The target is the sporulation protein YabP from a Syntrophomonadaceae bacterium.

Target sequence: MQTHNLVLTNREFLEVSGVTYVSSFDDREVVLDTGQGSLHVIGEDLNISQLSLDQGNVVIQGKIMCMEYKATAKSMKGKGKSLVNRILK

Starting antibody Fv, with each chain numbered sequentially: VH: EVQLVESGGGLVRPGRSLRLSCTVSGFTLSDYSISWVRQAPGKGLEWISFIITIANGGTKEYAASVKGRFTISRDDSKNIAYLQMNSLKTEDTAVYYCTRPGIDKKGLFRPSPMDVWGQGTTVTVSS VL: DIQMTQSPSSLSASVGDRVTITCRTSQDVRDKLAWYQQKPGKAPKLLIFDASKLQTGVPSRFSGSGSGTVFTLTISSLQPEDFAAYYCQQIRSISPTFGQGTRLEIK

All structures and outcomes here are computed, with each effect judged from a predicted interface and none measured in a laboratory.

## Step 1

The edit is F to I at heavy-chain position 109, in CDR-H3. F109 lies against target F25, I48 and L51 and forms a backbone hydrogen bond with I48. The variant ranks lower than the starting design, which remains the reference. I109 keeps its hold on I48 but loses F25 and L51, probably because it is too small to span this hydrophobic patch.

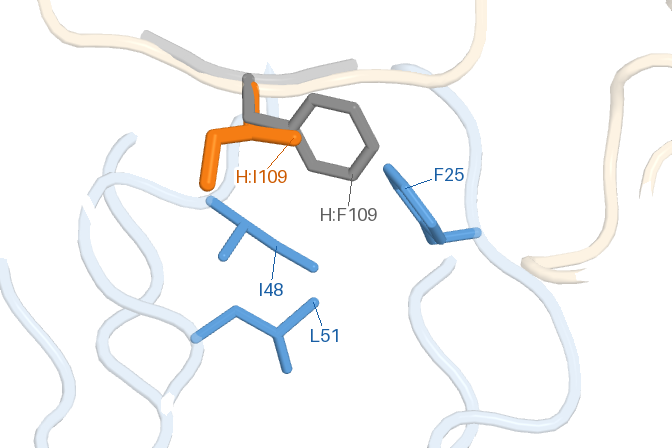
Heavy-chain F109I beside target F25, I48 and L51, with the old side chain gray, the new one orange and target residues blue. Dashes in these pictures mark polar contacts in a single prediction; the discussion ignores those that don't recur across predictions.

## Step 2

The heavy chain receives G to K at position 57, which grazes target Q50 and L51, and F to S at position 109, on the hydrophobic patch. The pair is predicted to be very harmful. No reliable complex emerges. Loss of the ring is a plausible cause, but K57 may contribute.

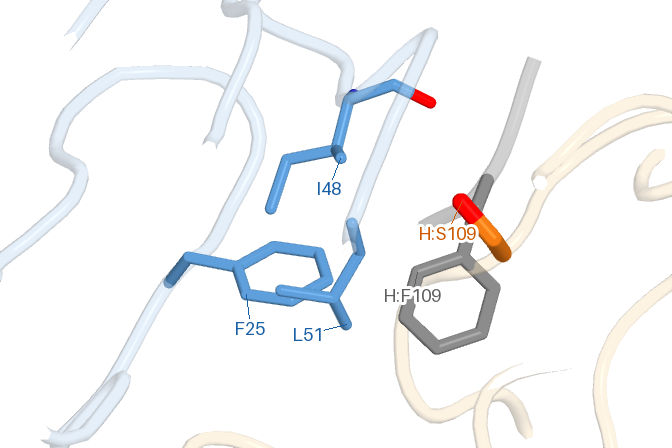
Heavy-chain F109S, overlaid on the reference pose, with target F25, I48 and L51.

## Step 3

The light-chain edits are R to Y at position 30 and I to V at position 94. R30 forms salt bridges with target D26 and E29 and lies against R28, while I94 touches Y21. Predicted binding is severely impaired, and the pose is uncertain. Tyrosine cannot supply the charge pairing, which may matter, although V94 is not separately tested.

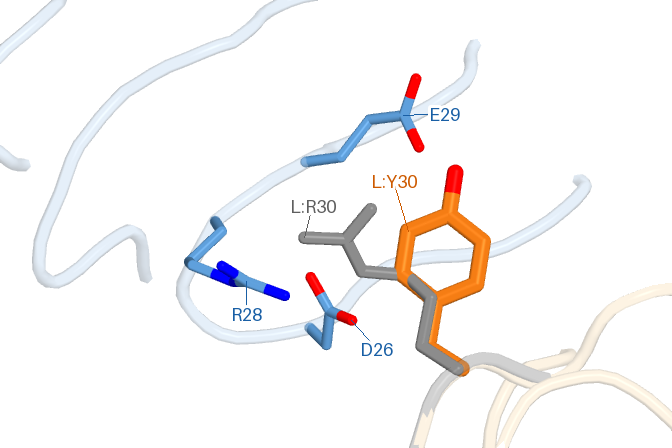
Light-chain R30Y, overlaid on the reference pose, with target D26, R28 and E29.

## Step 4

R to Y at light-chain position 30 returns with G to I at heavy-chain position 57 and P to Y at heavy-chain position 111. R30 pairs with the target's acids, G57 skims Q50 and L51, and P111 rests on F25. This combination ranks far lower and has no dependable pose. Lost salt bridges or crowding by the larger heavy-chain residues could be responsible.

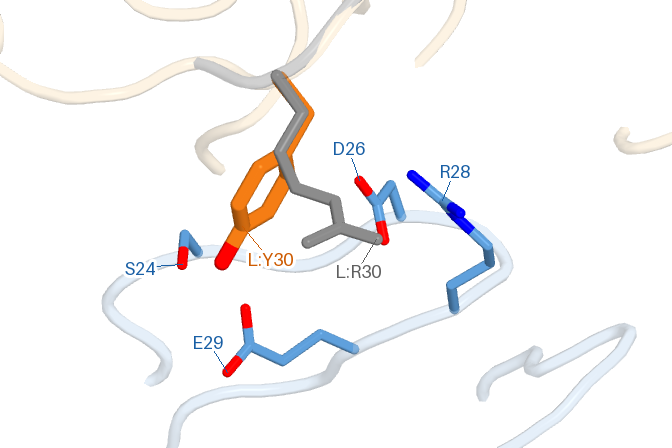
Light-chain R30Y, overlaid on the reference pose, with target S24, D26, R28 and E29.

## Step 5

This step combines L to R at heavy-chain position 108, R to I at heavy-chain position 110, and K to R at light-chain position 32. L108 contacts target N47, S49 and Q61. R110 touches F25 and D27, pairs with D45, and hydrogen-bonds to N47 and the L46 backbone. K32 touches D26 and pairs with D27.

The edits are expected to hurt. The pose shifts, R108 and I110 make only faint contact, and R32 keeps D26 but loses the D27 salt bridge. These combined losses probably explain the decline.

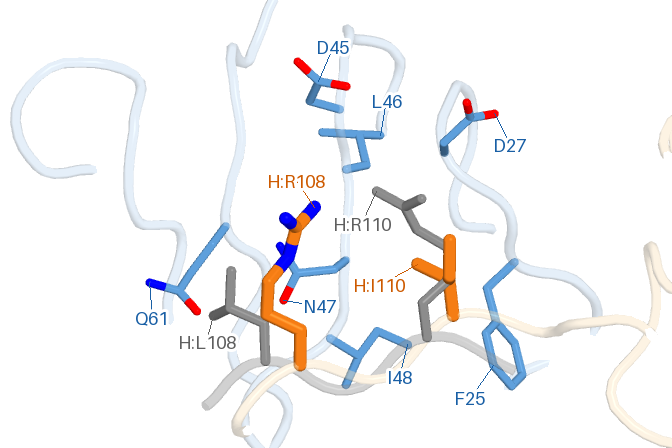
Heavy-chain R110I and L108R with target F25, D27, D45, L46, N47, I48 and Q61.

## Step 6

The sole edit is R to E at heavy-chain position 110, the partner of target D45, L46 and N47. It is predicted to impair binding. E110 only brushes F25 and N47, and light-chain K32 loses its salt bridge to D27. An acid is likely a poor fit near target D27 and D45.

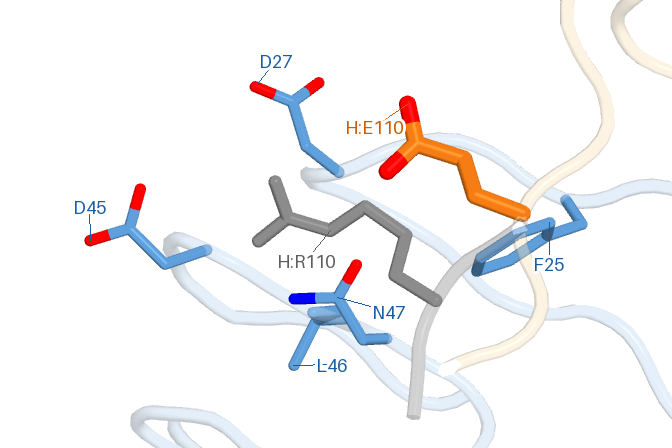
Heavy-chain R110E with target F25, D27, D45, L46 and N47.

## Step 7

CDR-H2 receives N to L at heavy-chain position 56 and T to I at position 59. N56 hydrogen-bonds to the target backbone at S49 and L51, and T59 both touches L51 and bonds to its backbone. The result ranks much lower, with no trustworthy placement. Neither new side chain can form hydrogen bonds, suggesting that this target strand needs polar partners.

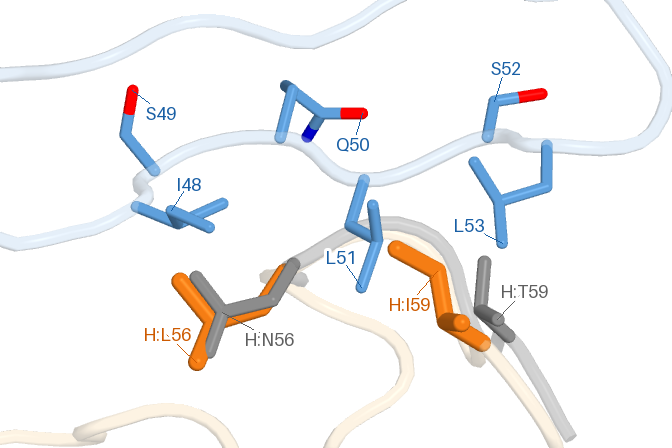
Heavy-chain T59I and N56L, overlaid on the reference pose, with target I48 through L53.

## Step 8

The heavy-chain edits are I to L at position 52, T to K at position 59, and F to Y at position 109. All three original residues contact target L51, and F109 also reaches F25 and I48. Together they are expected to hurt badly. The pose is unresolved; disturbed packing around L51 is a possible cause, but no single edit can be blamed.

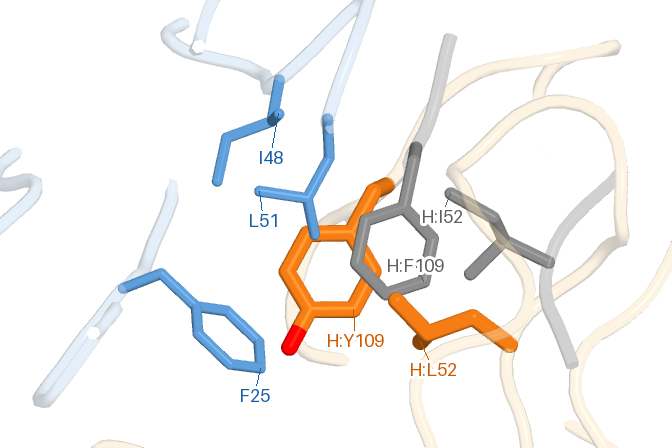
Heavy-chain F109Y and I52L with target F25, I48 and L51.

## Step 9

F to D at heavy-chain position 109, on the hydrophobic patch, accompanies I to T at light-chain position 91, which lightly touches target F25. The design ranks lower. Both new residues only graze F25, and heavy-chain R110 loses its D45 salt bridge. Placing a charge against nonpolar residues is the likelier problem.

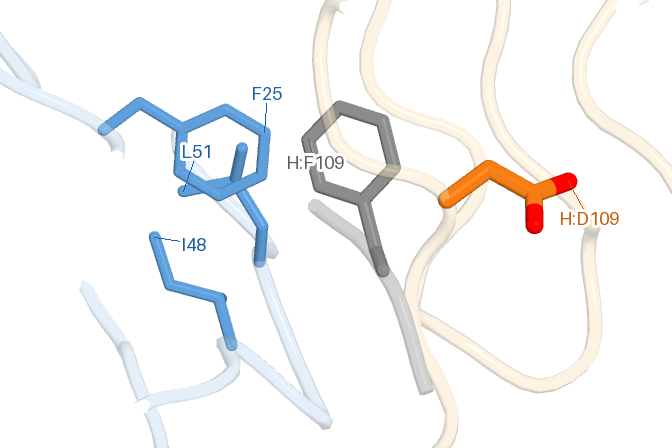
Heavy-chain F109D with target F25, I48 and L51.

## Step 10

The heavy chain takes I to Y at position 52, R to V at position 110, and P to F at position 111. I52 contacts target L51, R110 binds around D45, and P111 touches F25. The set is predicted to be harmful. Y52 keeps L51 and gains a hydrogen bond to the I48 backbone, while V110 and F111 touch F25. However, R110's polar contacts vanish and F109 loses F25 and its I48 backbone bond, which probably outweighs the gain.

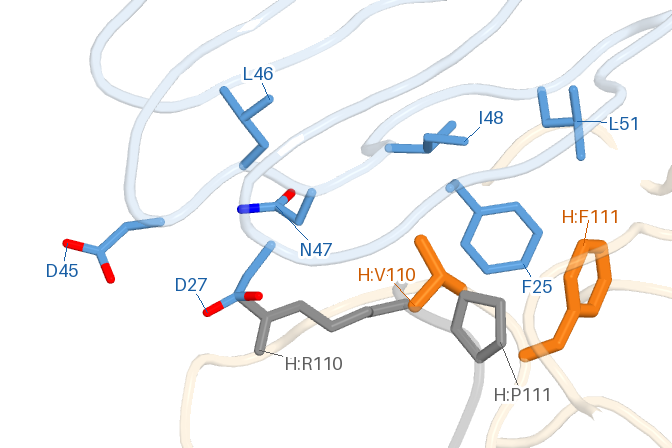
Heavy-chain R110V and P111F with target F25, D27, D45, L46, N47, I48 and L51.

## Step 11

The edit is F to W at heavy-chain position 109, facing target F25, I48 and L51. It is predicted to improve binding, and the variant becomes the reference. W109 retains I48, L51 and the backbone bond, though not F25. The larger ring may fill the patch better, but the contacts alone do not explain the gain.

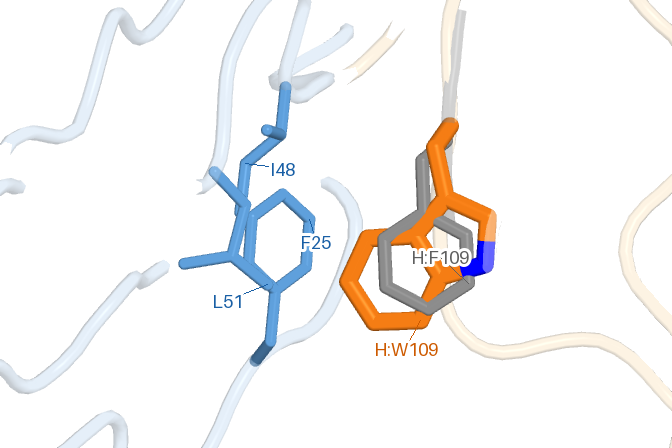
Heavy-chain F109W with target F25, I48 and L51.

## Step 12

The heavy-chain edits are G to A at position 107, which skims target I48 and S49, and L to R at position 108, which contacts N47, S49 and Q61. The pair ranks below the reference. A107 remains peripheral. R108 keeps N47, leaves S49 and Q61, and pairs with D45, while heavy-chain K105 loses D45 and N56 loses its S49 bond. The new salt bridge appears merely to replace an existing one.

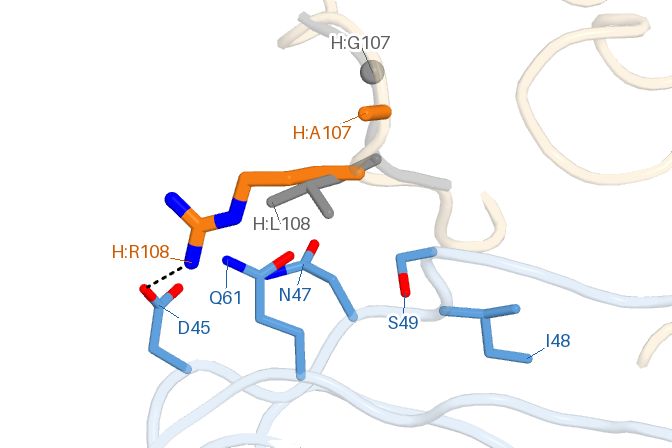
Heavy-chain L108R and G107A with target D45, N47, I48, S49 and Q61.

## Step 13

This step introduces G to F at heavy-chain position 57, R to Y at heavy-chain position 110, and R to Q at light-chain position 92. G57 borders target Q50 and L51, and R110 engages F25, D45 and N47. R92 touches S24, bonds backbone-to-backbone with F25, and pairs with D26 and E29. The edits are predicted to be strongly harmful, leaving no credible pose. Removing both arginines from an acidic surface is a likely contributor.

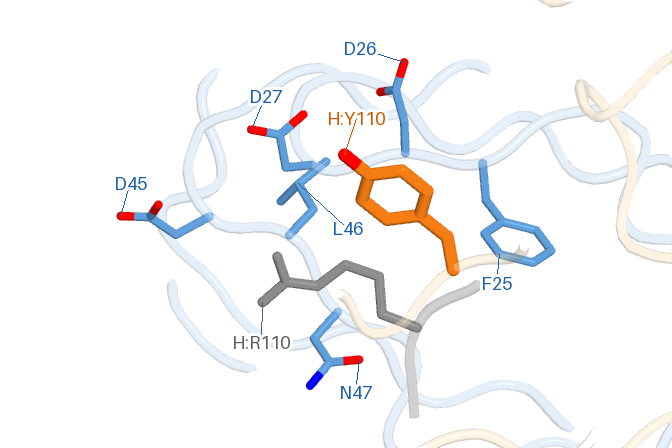
Heavy-chain R110Y with target F25, D26, D27, D45, L46 and N47.

## Step 14

CDR-L3 receives I to L at light-chain position 94, which contacts target Y21 and V22, and S to Q at position 95, which grazes Y21. The variant ranks higher and becomes the reference. Both positions keep their partners. Heavy-chain E61 now touches and hydrogen-bonds to Y21, and light-chain D31 pairs with R28. The benefit may therefore be indirect, and cannot be assigned to either edit.

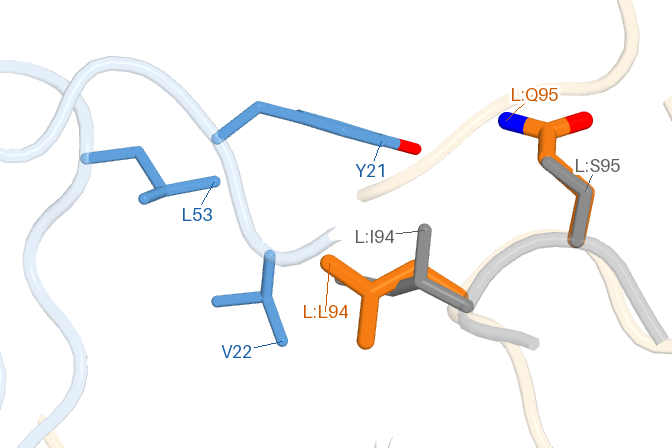
Light-chain I94L and S95Q with target Y21, V22 and L53.

## Step 15

The edits are Y to N at heavy-chain position 32, W to F at heavy-chain position 109, and K to R at light-chain position 32. Y32 has no stable target contact, W109 touches I48 and L51, and K32 contacts D26 and pairs with D27. The combination is expected to hurt. F109 keeps the same partners, whereas R32 again loses the D27 salt bridge. That loss and the smaller ring may both contribute.

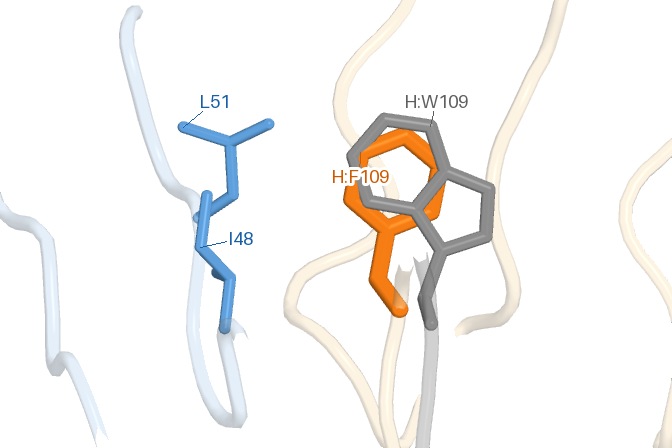
Heavy-chain W109F with target I48 and L51, the earlier binder overlaid on the new pose.

## Step 16

D to A at heavy-chain position 31 and I to V at heavy-chain position 54 join S to T at light-chain position 93. Only S93 touches the target, lightly, at S23 and S24. The set is predicted to be helpful and enters the reference. T93 grazes S23, and A31 and V54 make no lasting contact. Heavy-chain A55 loses a hydrogen bond to Q50 and light-chain D31 loses R28, so the contacts do not account for the improvement.

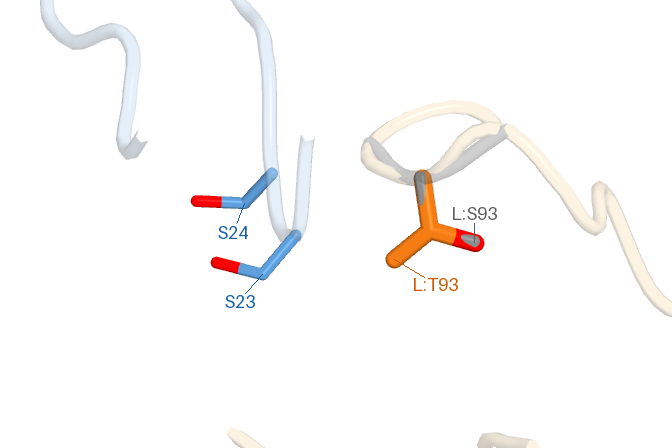
Light-chain S93T with target S23 and S24.

## Step 17

The edit is S to E at heavy-chain position 33, which has no persistent target contact. It is predicted to be harmless but brings no benefit, so the reference stands. Heavy-chain A55 regains its Q50 bond and W109 touches F25. E33 itself does not engage the target, which may explain the tolerance.

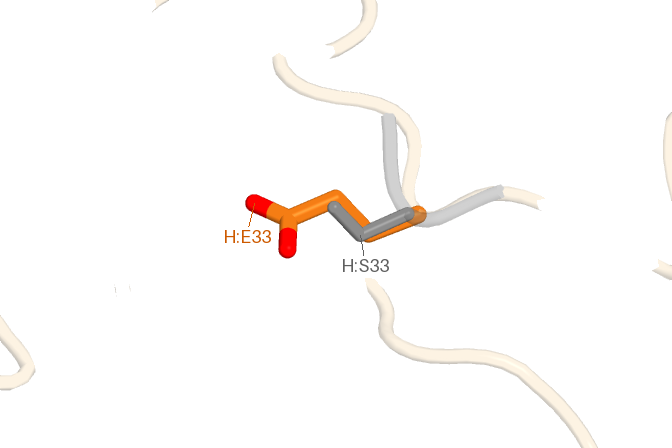
Heavy-chain S33E, with no target residue close enough to be drawn.

## Final design and target preferences

The best design, from step 16, ranks far higher than the start and has a confidently predicted interface. It carries heavy-chain D31A, I54V and F109W and light-chain S93T, I94L and S95Q.

Final sequence: VH: EVQLVESGGGLVRPGRSLRLSCTVSGFTLSAYSISWVRQAPGKGLEWISFIITVANGGTKEYAASVKGRFTISRDDSKNIAYLQMNSLKTEDTAVYYCTRPGIDKKGLWRPSPMDVWGQGTTVTVSS VL: DIQMTQSPSSLSASVGDRVTITCRTSQDVRDKLAWYQQKPGKAPKLLIFDASKLQTGVPSRFSGSGSGTVFTLTISSLQPEDFAAYYCQQIRTLQPTFGQGTRLEIK

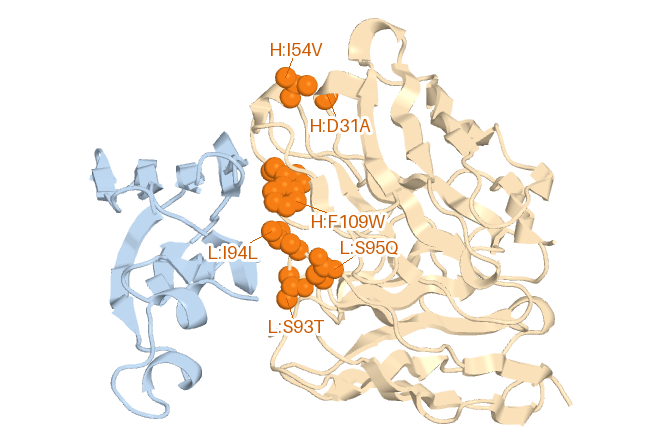
The final complex, with the target pale blue, the binder pale orange and side chains that differ from the start shown as orange spheres.

The predictions favor a large hydrophobic ring at heavy-chain position 109, beside target I48, with tryptophan the best tested. They also favor arginine at heavy-chain position 110, facing D45, L46 and N47. Edits made alone support both preferences.

Evidence elsewhere comes from combined edits and modelled contacts. Target D26, D27 and E29 appear to want the positive charges of light-chain R30, K32 and R92, and D45 also pairs with heavy-chain K105. The S49 to L51 backbone suits polar heavy-chain N56 and T59. Nonpolar heavy-chain I52, L108 and P111 cover L51, the N47 region and F25, respectively, while light-chain L94 and heavy-chain E61 meet Y21.

The predictions argue against small or acidic residues at heavy-chain position 109, removing positive charges that face the target's acids, and stripping CDR-H2 of its hydrogen-bonding side chains. Replacing heavy-chain G57, or placing arginine at heavy-chain position 108 or light-chain position 32, also warrants caution, although these edits are tested only in combination.